Side-chain changes in a minibinder against a bacterial SCP2 domain-containing protein

The target was a bacterial SCP2 domain-containing protein.

Target sequence: MSTFPSLDYVQALRAHCNSLEPFNKATEWADVNLVLTFGEKRFWLKVYRGQIIDVMEYLPMSNAFGYRVVVSGQEDAWRDLMSGTKSWALLSTGRITIDGDLLEANRIHEALCLLVESLADVPEEK

Starting binder sequence: MSEIEEMRESLKAELEKLLKDEEARRYMREELDELFEQAEDVYEAIFIARRFARVARKAARKNLTLEEIKELMEEVAEDFEEYKRRRQ

Here is the predicted structure of the unmutated complex.
């Protein structure tokens, strides 16, 4: 079951991103961890040499895992994206943000854009 | 209209809503056009767009002077040049 926002959904998102040649290329030399926030739900993603190689639910009070980049938005912004709102509109207006270590974020800028855009291509399954 | 052109026009519309100072709006529109002429793909355009919008929102929220806006936009241009260089 891949209901947004759930770990199963993020695993589907991971599989989708990993299938994209531009994502593989943009992360070819990456060794970076990021947090993806859907409102109050947070997920930790490990990006290593062309792939998202691990995902887990991130509980800040319980998890000690490091990360350098945060991609965030309220649930309604992400649902608008899934319903057809352009990813660049959400990014440019700040409804979805990329923050953290700017050097690291800029290094994989294309991959972060592809990650956000990919929610439009990963449907919920019930 | 291409996705990059659509993005540029959307940013100009947002700028018109955010800033009331005609001189600041003119400066930022001209700078946006210059930066978008240098964008070679959608990712470069998004890079510019996010930063441009942040400056416009900050300028409106903090009532920034034209000189302060120019400083921030110079930083955007420098960051974009560095980003493009690293992509090569």
């Amino acid at each position: 079951m891949s209901t947004f926002p759930s770990l199963d959904y993020v695993q589907a998102l991971r599989a989708h991103c990993n299938s994209l040649e531009p994502f593989n290329k943009a992360t070819e030399w990456a060794d970076v961890n990021l947090v993806l926030t859907f409102g109050e739900k947070r997920f930790w993603l490990k990006v290593y040499r062309g792939q998202i190689i691990d995902v887990m639910e991130y509980l800040p009070m319980s998890n000690a895992f490091g990360y350098r980049v945060v991609v965030s938005g309220q649930e309604d912004a992400w649902r608008d994206l899934m319903s057809g709102t352009k990813s660049w509109a959400l990014l440019s207006t700040g409804r979805i943000t990329i923050d953290g270590d700017l050097l690291e974020a800029n290094r994989i800028h294309e991959a972060l854009c592809l990650l956000v855009e990919s929610l439009a291509d990963v449907p919920e399954e019930k | 209209m291409s996705e990059i052109e659509e993005m540029r026009e959307s940013l100009k519309a947002e700028l018109e809503k955010l800033l009331k100072d005609e001189e600041a709006r003119r400066y930022m529109r001209e700078e946006l056009d210059e930066l978008f002429e240098q964008a070679e793909d959608v990712y470069e355009a998004i890079f510019i767009a996010r930063r441009f919008a942040r400056v416009a929102r900050k300028a409106a929220r903090k009532n920034l002077t034209l000189e302060e806006i120019k400083e921030l936009m110079e930083e955007v241009a420098e960051d974009f040049e560095e980003y493009k260089r690293r992509r090569q």

All structures were computed rather than measured, as was every judgment of whether a change strengthened, weakened or maintained binding.

(1) Glu6→Thr/Ser10→Gly/Ala49→Met/Tyr83→Leu on the binder sent predicted binding far below that of the starting design. Originally, Glu6 in helix 1 lay against target Trp88, Ala49 in helix 3 against target Ser92, and Tyr83 in helix 4 against target His109 and Glu110, hydrogen bonding to the latter. Binder Ser10 had no stable contact. The variant could not be placed reliably on the target, and no single change could be blamed.

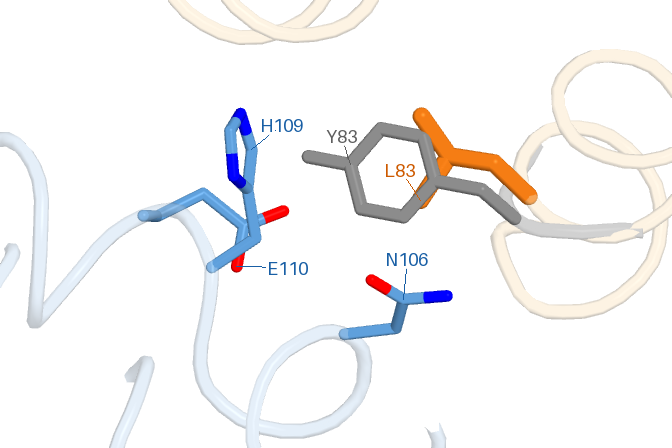
Tyr83→Leu overlaid on the earlier design's pose near target Asn106, His109 and Glu110, with the old side chain gray, the new one orange and target residues blue. Only one of the repeated predictions is pictured each time, with dashes for its possible hydrogen bonds; only those that persist from model to model count as bonds in the text.

(2) Introduced into the starting binder, Tyr43→Gln gave a predicted affinity that was severely compromised. The tyrosine, in helix 3, had rested on Glu110, Cys113 and Leu114 of a target helix. Glutamine kept the backbone hydrogen bond to target His109 and the contact with Glu110, but lost Cys113 and Leu114, while other contacts shifted. A flexible, polar side chain probably covered this nonpolar patch less well than a ring.

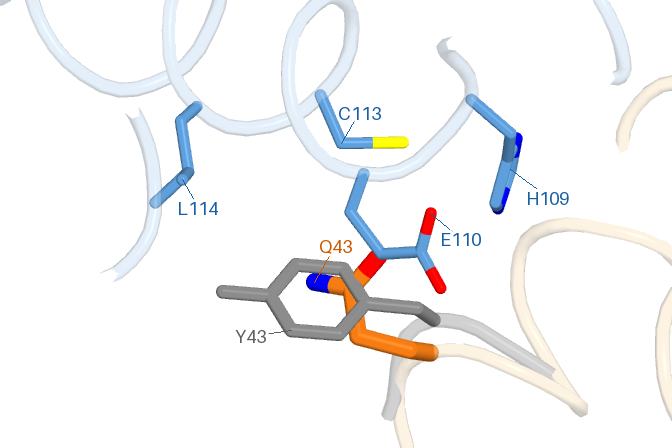
Tyr43→Gln with target His109, Glu110, Cys113 and Leu114.

(3) The modelled interaction of the Glu6→Leu/Met7→Phe/Tyr43→Met/Arg87→Lys variant lost much of its strength against the starting design. The changes reached both ends of the interface: binder Glu6 and Met7 had touched target Trp88, while binder Tyr43 and Arg87 had met target Glu110, the arginine through a salt bridge. No dependable complex emerged, so their effects could not be separated.

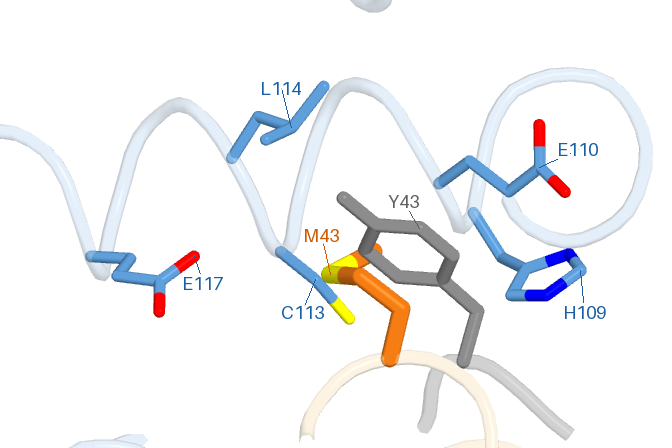
Tyr43→Met with target His109, Glu110, Cys113, Leu114 and Glu117.

(4) Bearing Tyr43→Glu, the binder was predicted to bind far less strongly than the starting design. Its position on the target was uncertain. In the original arrangement, glutamate would have removed the ring from target Cys113 and Leu114 and put a negative charge beside target Glu110, both plausible penalties.

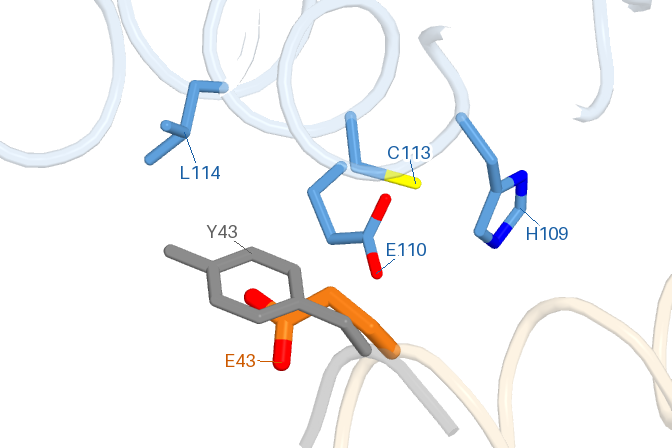
Tyr43→Glu with target His109, Glu110, Cys113 and Leu114.

(5) Arg57→Met on the binder brought predicted binding sharply down from the starting level. The arginine, in helix 3, had hydrogen bonded to the backbone of target Thr93, which a methionine side chain cannot do. The variant had no well-defined binding mode, but the loss suggested that this stretch of target backbone preferred a polar neighbor.

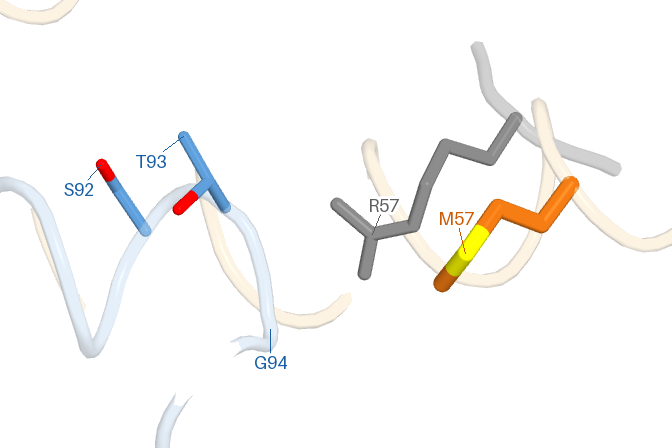
Arg57→Met with target Ser92, Thr93 and Gly94.

(6) Introducing Met7→Tyr into the starting binder greatly reduced its computed affinity. The methionine had lain against the indole ring of target Trp88, and no trustworthy placement was found with tyrosine. A flexible, nonpolar chain may have fitted against the indole in a way that a rigid, bulkier ring could not.

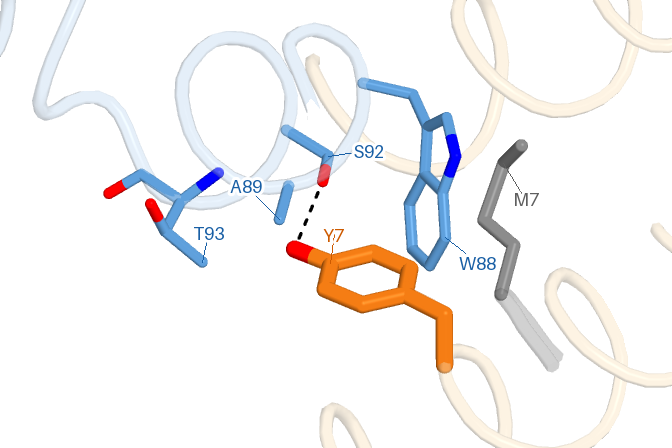
Met7→Tyr with target Trp88, Ala89, Ser92 and Thr93.

(7) The interaction made by the Glu3→Val/Phe47→Met/Arg51→Glu/Arg57→Lys variant was predicted to be far weaker than that of the starting design. Binder Val3 still touched target Trp88, and Met47 still met target Asn106 and His109. Glu51, however, lost the arginine's hydrogen bond to target Asn106, and Lys57 bonded to the target backbone at Gly94 instead of Thr93. Binder Arg50 also shifted partners, and Arg54 lost its salt bridge to target Asp99. The charge reversal at position 51 was a possible cause, but was not isolated.

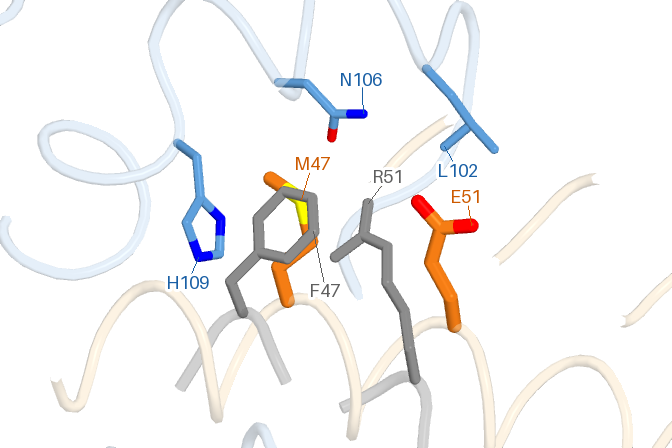
Phe47→Met/Arg51→Glu with target Leu102, Asn106 and His109.

(8) Carrying Ile46→Thr/Arg57→Leu/Tyr83→Asn/Arg87→Ala, the binder was expected to hold the target much less strongly than the starting design did. Binder Ile46 had sat among target Trp88, Leu91 and Cys113, a nonpolar setting likely to suit threonine poorly. The other changes removed side chains that had bonded to the target's Thr93 backbone and Glu110. The variant gave no reliable complex, and the cost of each change remained unknown.

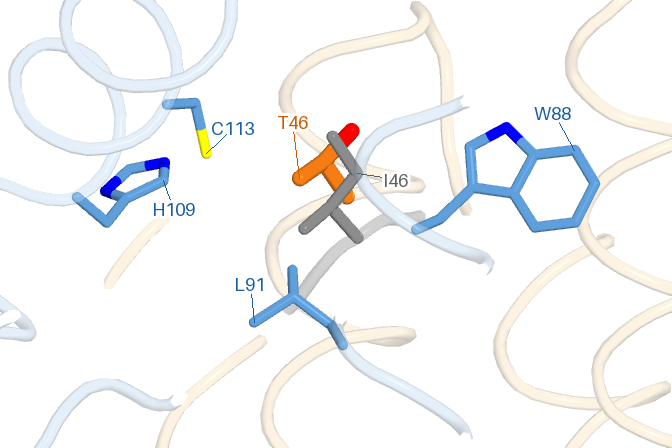
Ile46→Thr with target Trp88, Leu91, His109 and Cys113.

(9) With Tyr83→Leu alone on the binder, predicted binding went down relative to the starting design. Leucine still touched target His109 but lost both the packing and the hydrogen bond to target Glu110. Binder Arg87 also stopped packing against that glutamate, and a new hydrogen bond from binder Tyr43 to target Glu117 did not compensate. The reach and hydroxyl of Tyr83 therefore appeared useful, although their loss alone did not reproduce the larger drop of variant 1.

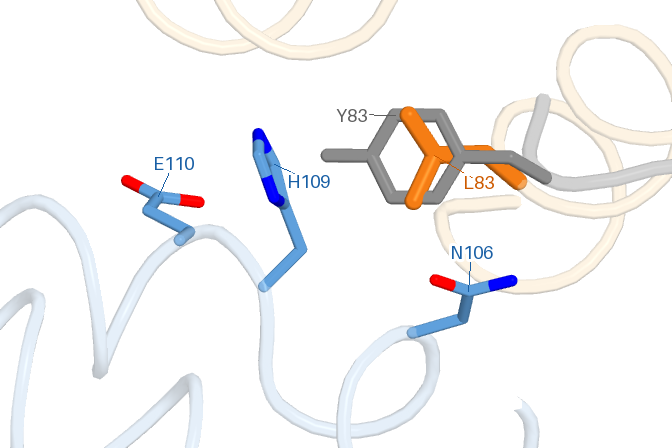
Tyr83→Leu with target Asn106, His109 and Glu110.

(10) Placed in the starting binder, Glu6→Phe/Ser10→Ala/Leu11→Tyr/Phe47→Leu gave a much lower predicted affinity. Two rings entered helix 1, where Glu6 had contacted target Trp88 and Leu11 had only grazed target Ser92. Helix 3 lost the ring that had lain on target Asn106 and His109. Crowding and lost packing were both possible, but the modelled complex was too uncertain to distinguish them.

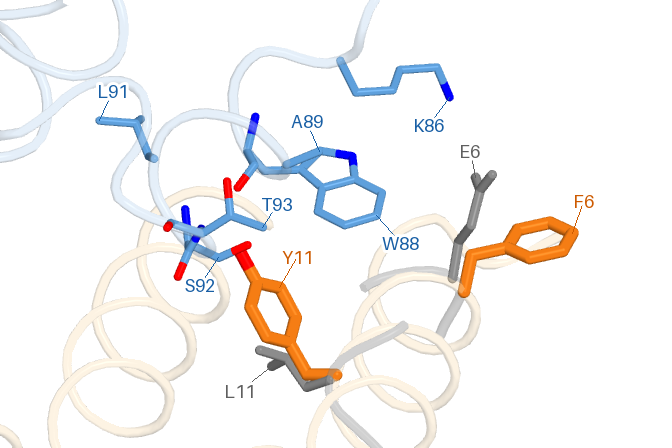
Glu6→Phe/Leu11→Tyr overlaid on the earlier design's pose near target Trp88, Leu91, Ser92 and Thr93.

(11) The modelled interaction of the Ser10→Ala/Leu11→Met/Tyr43→Phe/Arg51→His variant gained strength over the starting design. Met11 settled against target Ser92, which leucine had scarcely reached, and Ala10 brushed target Thr93. Phe43 retained all the tyrosine's contacts, suggesting that the hydroxyl was dispensable. His51 kept the hydrogen bond to target Asn106 and added contact with target Leu102. Elsewhere, binder Glu3 gained a hydrogen bond to target Trp88, and binder Glu14 and Ile46 met target Thr93 and His109, respectively. The bonds from binder Arg50 and Arg54 to the target's Ile98 backbone and Asp99 were lost, so they were apparently not essential. Closer packing may have explained the gain, though no single change could be credited. All four were carried forward in the best design so far.

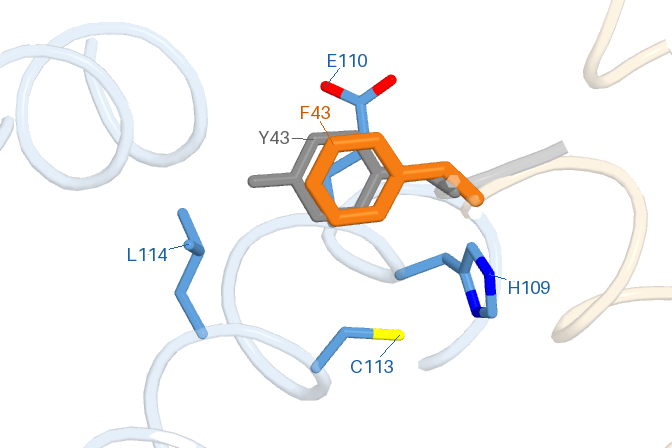
Tyr43→Phe with target His109, Glu110, Cys113 and Leu114.

(12) Bearing Ala49→Ile, the binder was predicted to bind more strongly than variant 11. Alanine had touched only target Ser92, whereas isoleucine also reached target Leu91. Binder Ala10 and Ala53 gained contacts with target Trp88 and Ser92, respectively, and binder Asp79 formed a hydrogen bond to target Asn106, while binder Ile46 left target Trp88 and Leu91. The larger, branched side chain probably filled nonpolar space that alanine had left open. The change was kept, making this the best design so far.

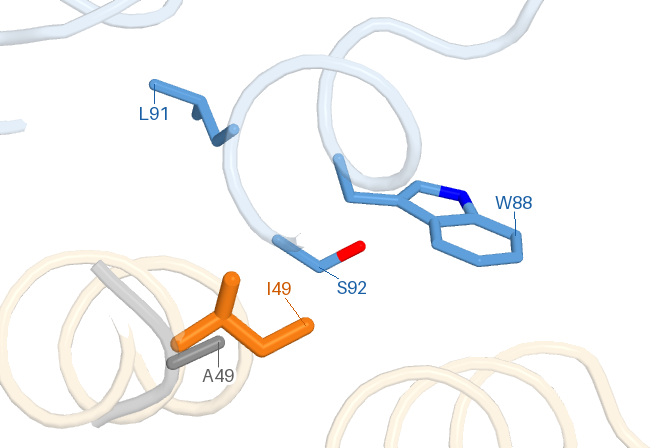
Ala49→Ile with target Trp88, Leu91 and Ser92.

(13) Glu6→Asp/Phe43→Leu/Ile49→Ser/Arg54→Tyr on the binder took predicted binding far below that of the best design so far. Asp6 and Tyr54 retained their predecessors' contacts with target Trp88 and Leu102, respectively. Leu43, however, no longer reached target Leu114, and Ser49 no longer reached target Leu91. Binder Val42 and Ile46 moved against target Trp88, while Glu3 lost its hydrogen bond to it. Uncovering the two target leucines was a plausible explanation, although the changes were not tested separately.

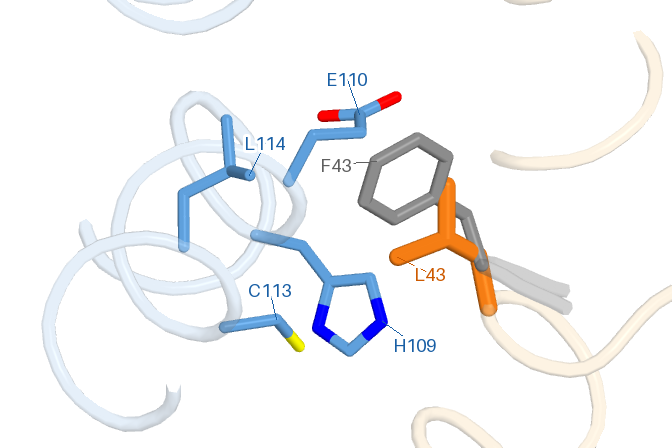
Phe43→Leu with target His109, Glu110, Cys113 and Leu114.

(14) Introduced into the best design so far, Met7→Phe gave a computed affinity that was compromised. Phenylalanine lay against target Trp88 as methionine had, but binder Glu3, a helical turn away, lost both its packing and its hydrogen bond there. Together with variant 6, this suggested that a ring at position 7 disturbed the fit of helix 1 around the tryptophan.

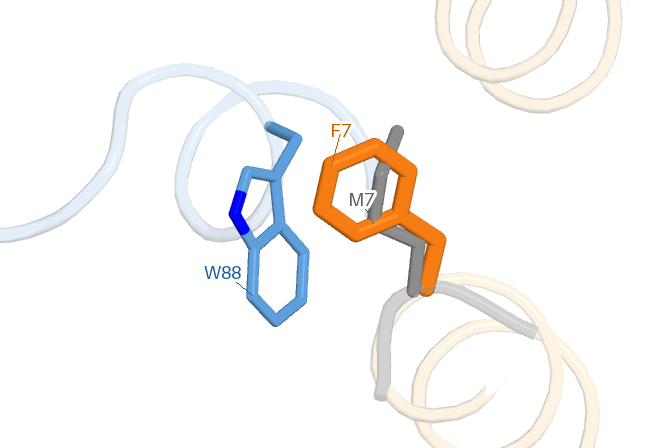
Met7→Phe with target Trp88.

(15) The predicted interaction of the Arg54→Met variant kept about the strength of the best design so far. Arginine had rested on target Leu102, whereas methionine only skimmed it and target Ile98. The hydrogen bond from binder Asp79 to target Asn106 also disappeared. Neither that bond nor the charge at position 54 seemed to contribute much, and the change was not adopted.

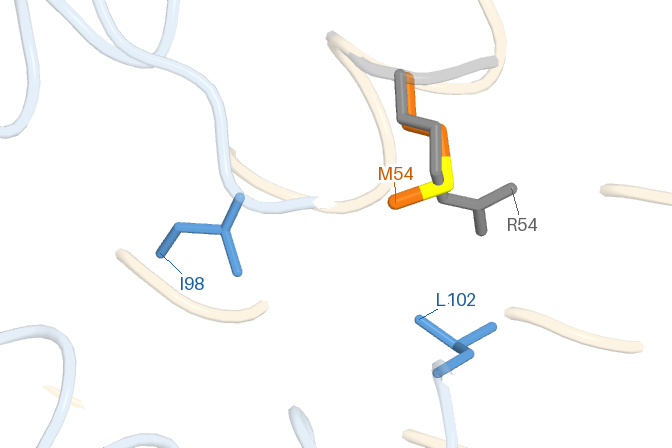
Arg54→Met with target Ile98 and Leu102.

(16) With Glu14→Gly, the binder was expected to bind about as strongly as the best design so far. The glutamate's packing against target Thr93 gave way to faint contact with target Ser92 and Thr93. Binder Lys17 and Leu18 now met that threonine, perhaps offsetting this and other losses, including the contact of binder Glu6 with target Trp88. Glu14 was retained.

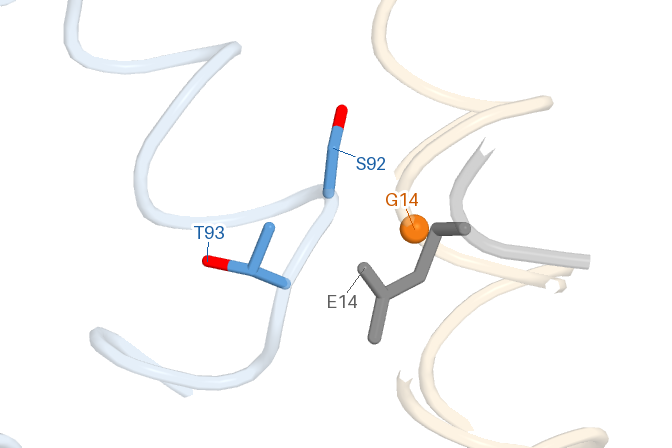
Glu14→Gly with target Ser92 and Thr93.

(17) Arg57→Gln on the binder left predicted binding roughly level with the best design so far. In that design the arginine lay against Gly94 in a target loop, whereas glutamine hydrogen bonded to the backbone of target Thr93. Set beside the methionine of variant 5, this suggested that polarity mattered more than positive charge, although the two were tested in different backgrounds. The change was not carried forward.

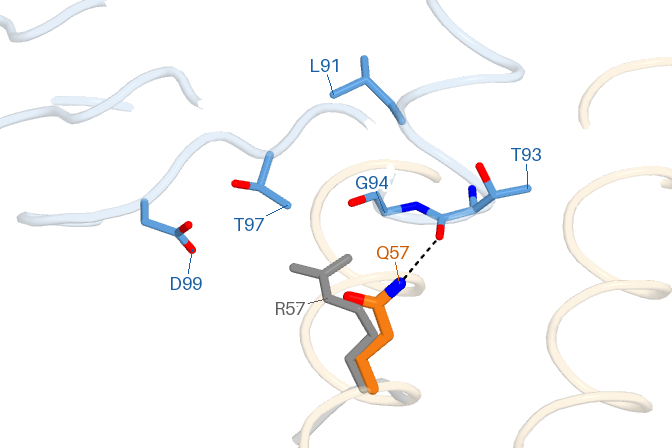
Arg57→Gln with target Leu91, Thr93, Gly94, Thr97 and Asp99.

The best design overall was variant 12, carrying Ser10→Ala/Leu11→Met/Tyr43→Phe/Ala49→Ile/Arg51→His. Its predicted binding was far better than that of the starting design, and its interface was modelled with confidence.

Final binder sequence: MSEIEEMREAMKAELEKLLKDEEARRYMREELDELFEQAEDVFEAIFIIRHFARVARKAARKNLTLEEIKELMEEVAEDFEEYKRRRQ

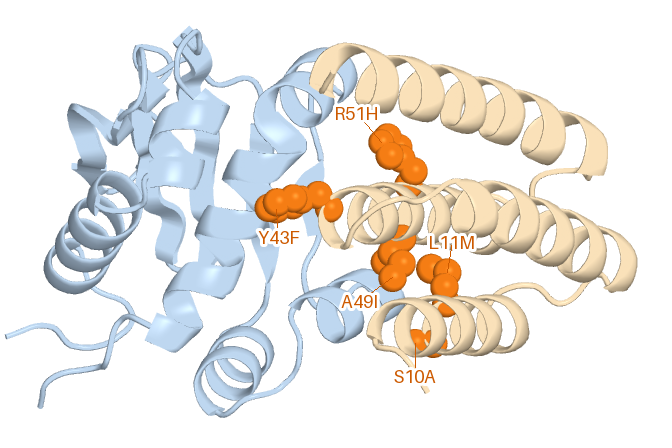
The whole final complex, with the target pale blue, the binder pale orange and the side chains that differ from the start as orange spheres.

The predictions favored a binder whose helix 3 covered the target's nonpolar helical surface. This meant an aromatic ring at position 43 over target Cys113 and Leu114, and isoleucine rather than alanine at position 49 to reach target Leu91. Binder Ile46, Phe47, Arg50 and His51 completed this face around target Ile98, Asn106, His109 and Cys113, although none was changed alone.

On the flanks, the predictions favored flexible methionine at binder position 7 against target Trp88, and tyrosine at position 83 against target His109 and Glu110, accompanied by the salt bridge from binder Arg87. Position 57 appeared to need a polar hydrogen-bond donor, such as arginine or glutamine, near target Thr93 and Gly94. Binder Ala10 and Met11 were favored only as part of a group, while positions 14 and 54 each tolerated the single change tried. The changes to avoid, by these predictions, were glutamine or glutamate at 43, an aromatic ring at 7, a nonpolar side chain at 57 and loss of the tyrosine at 83.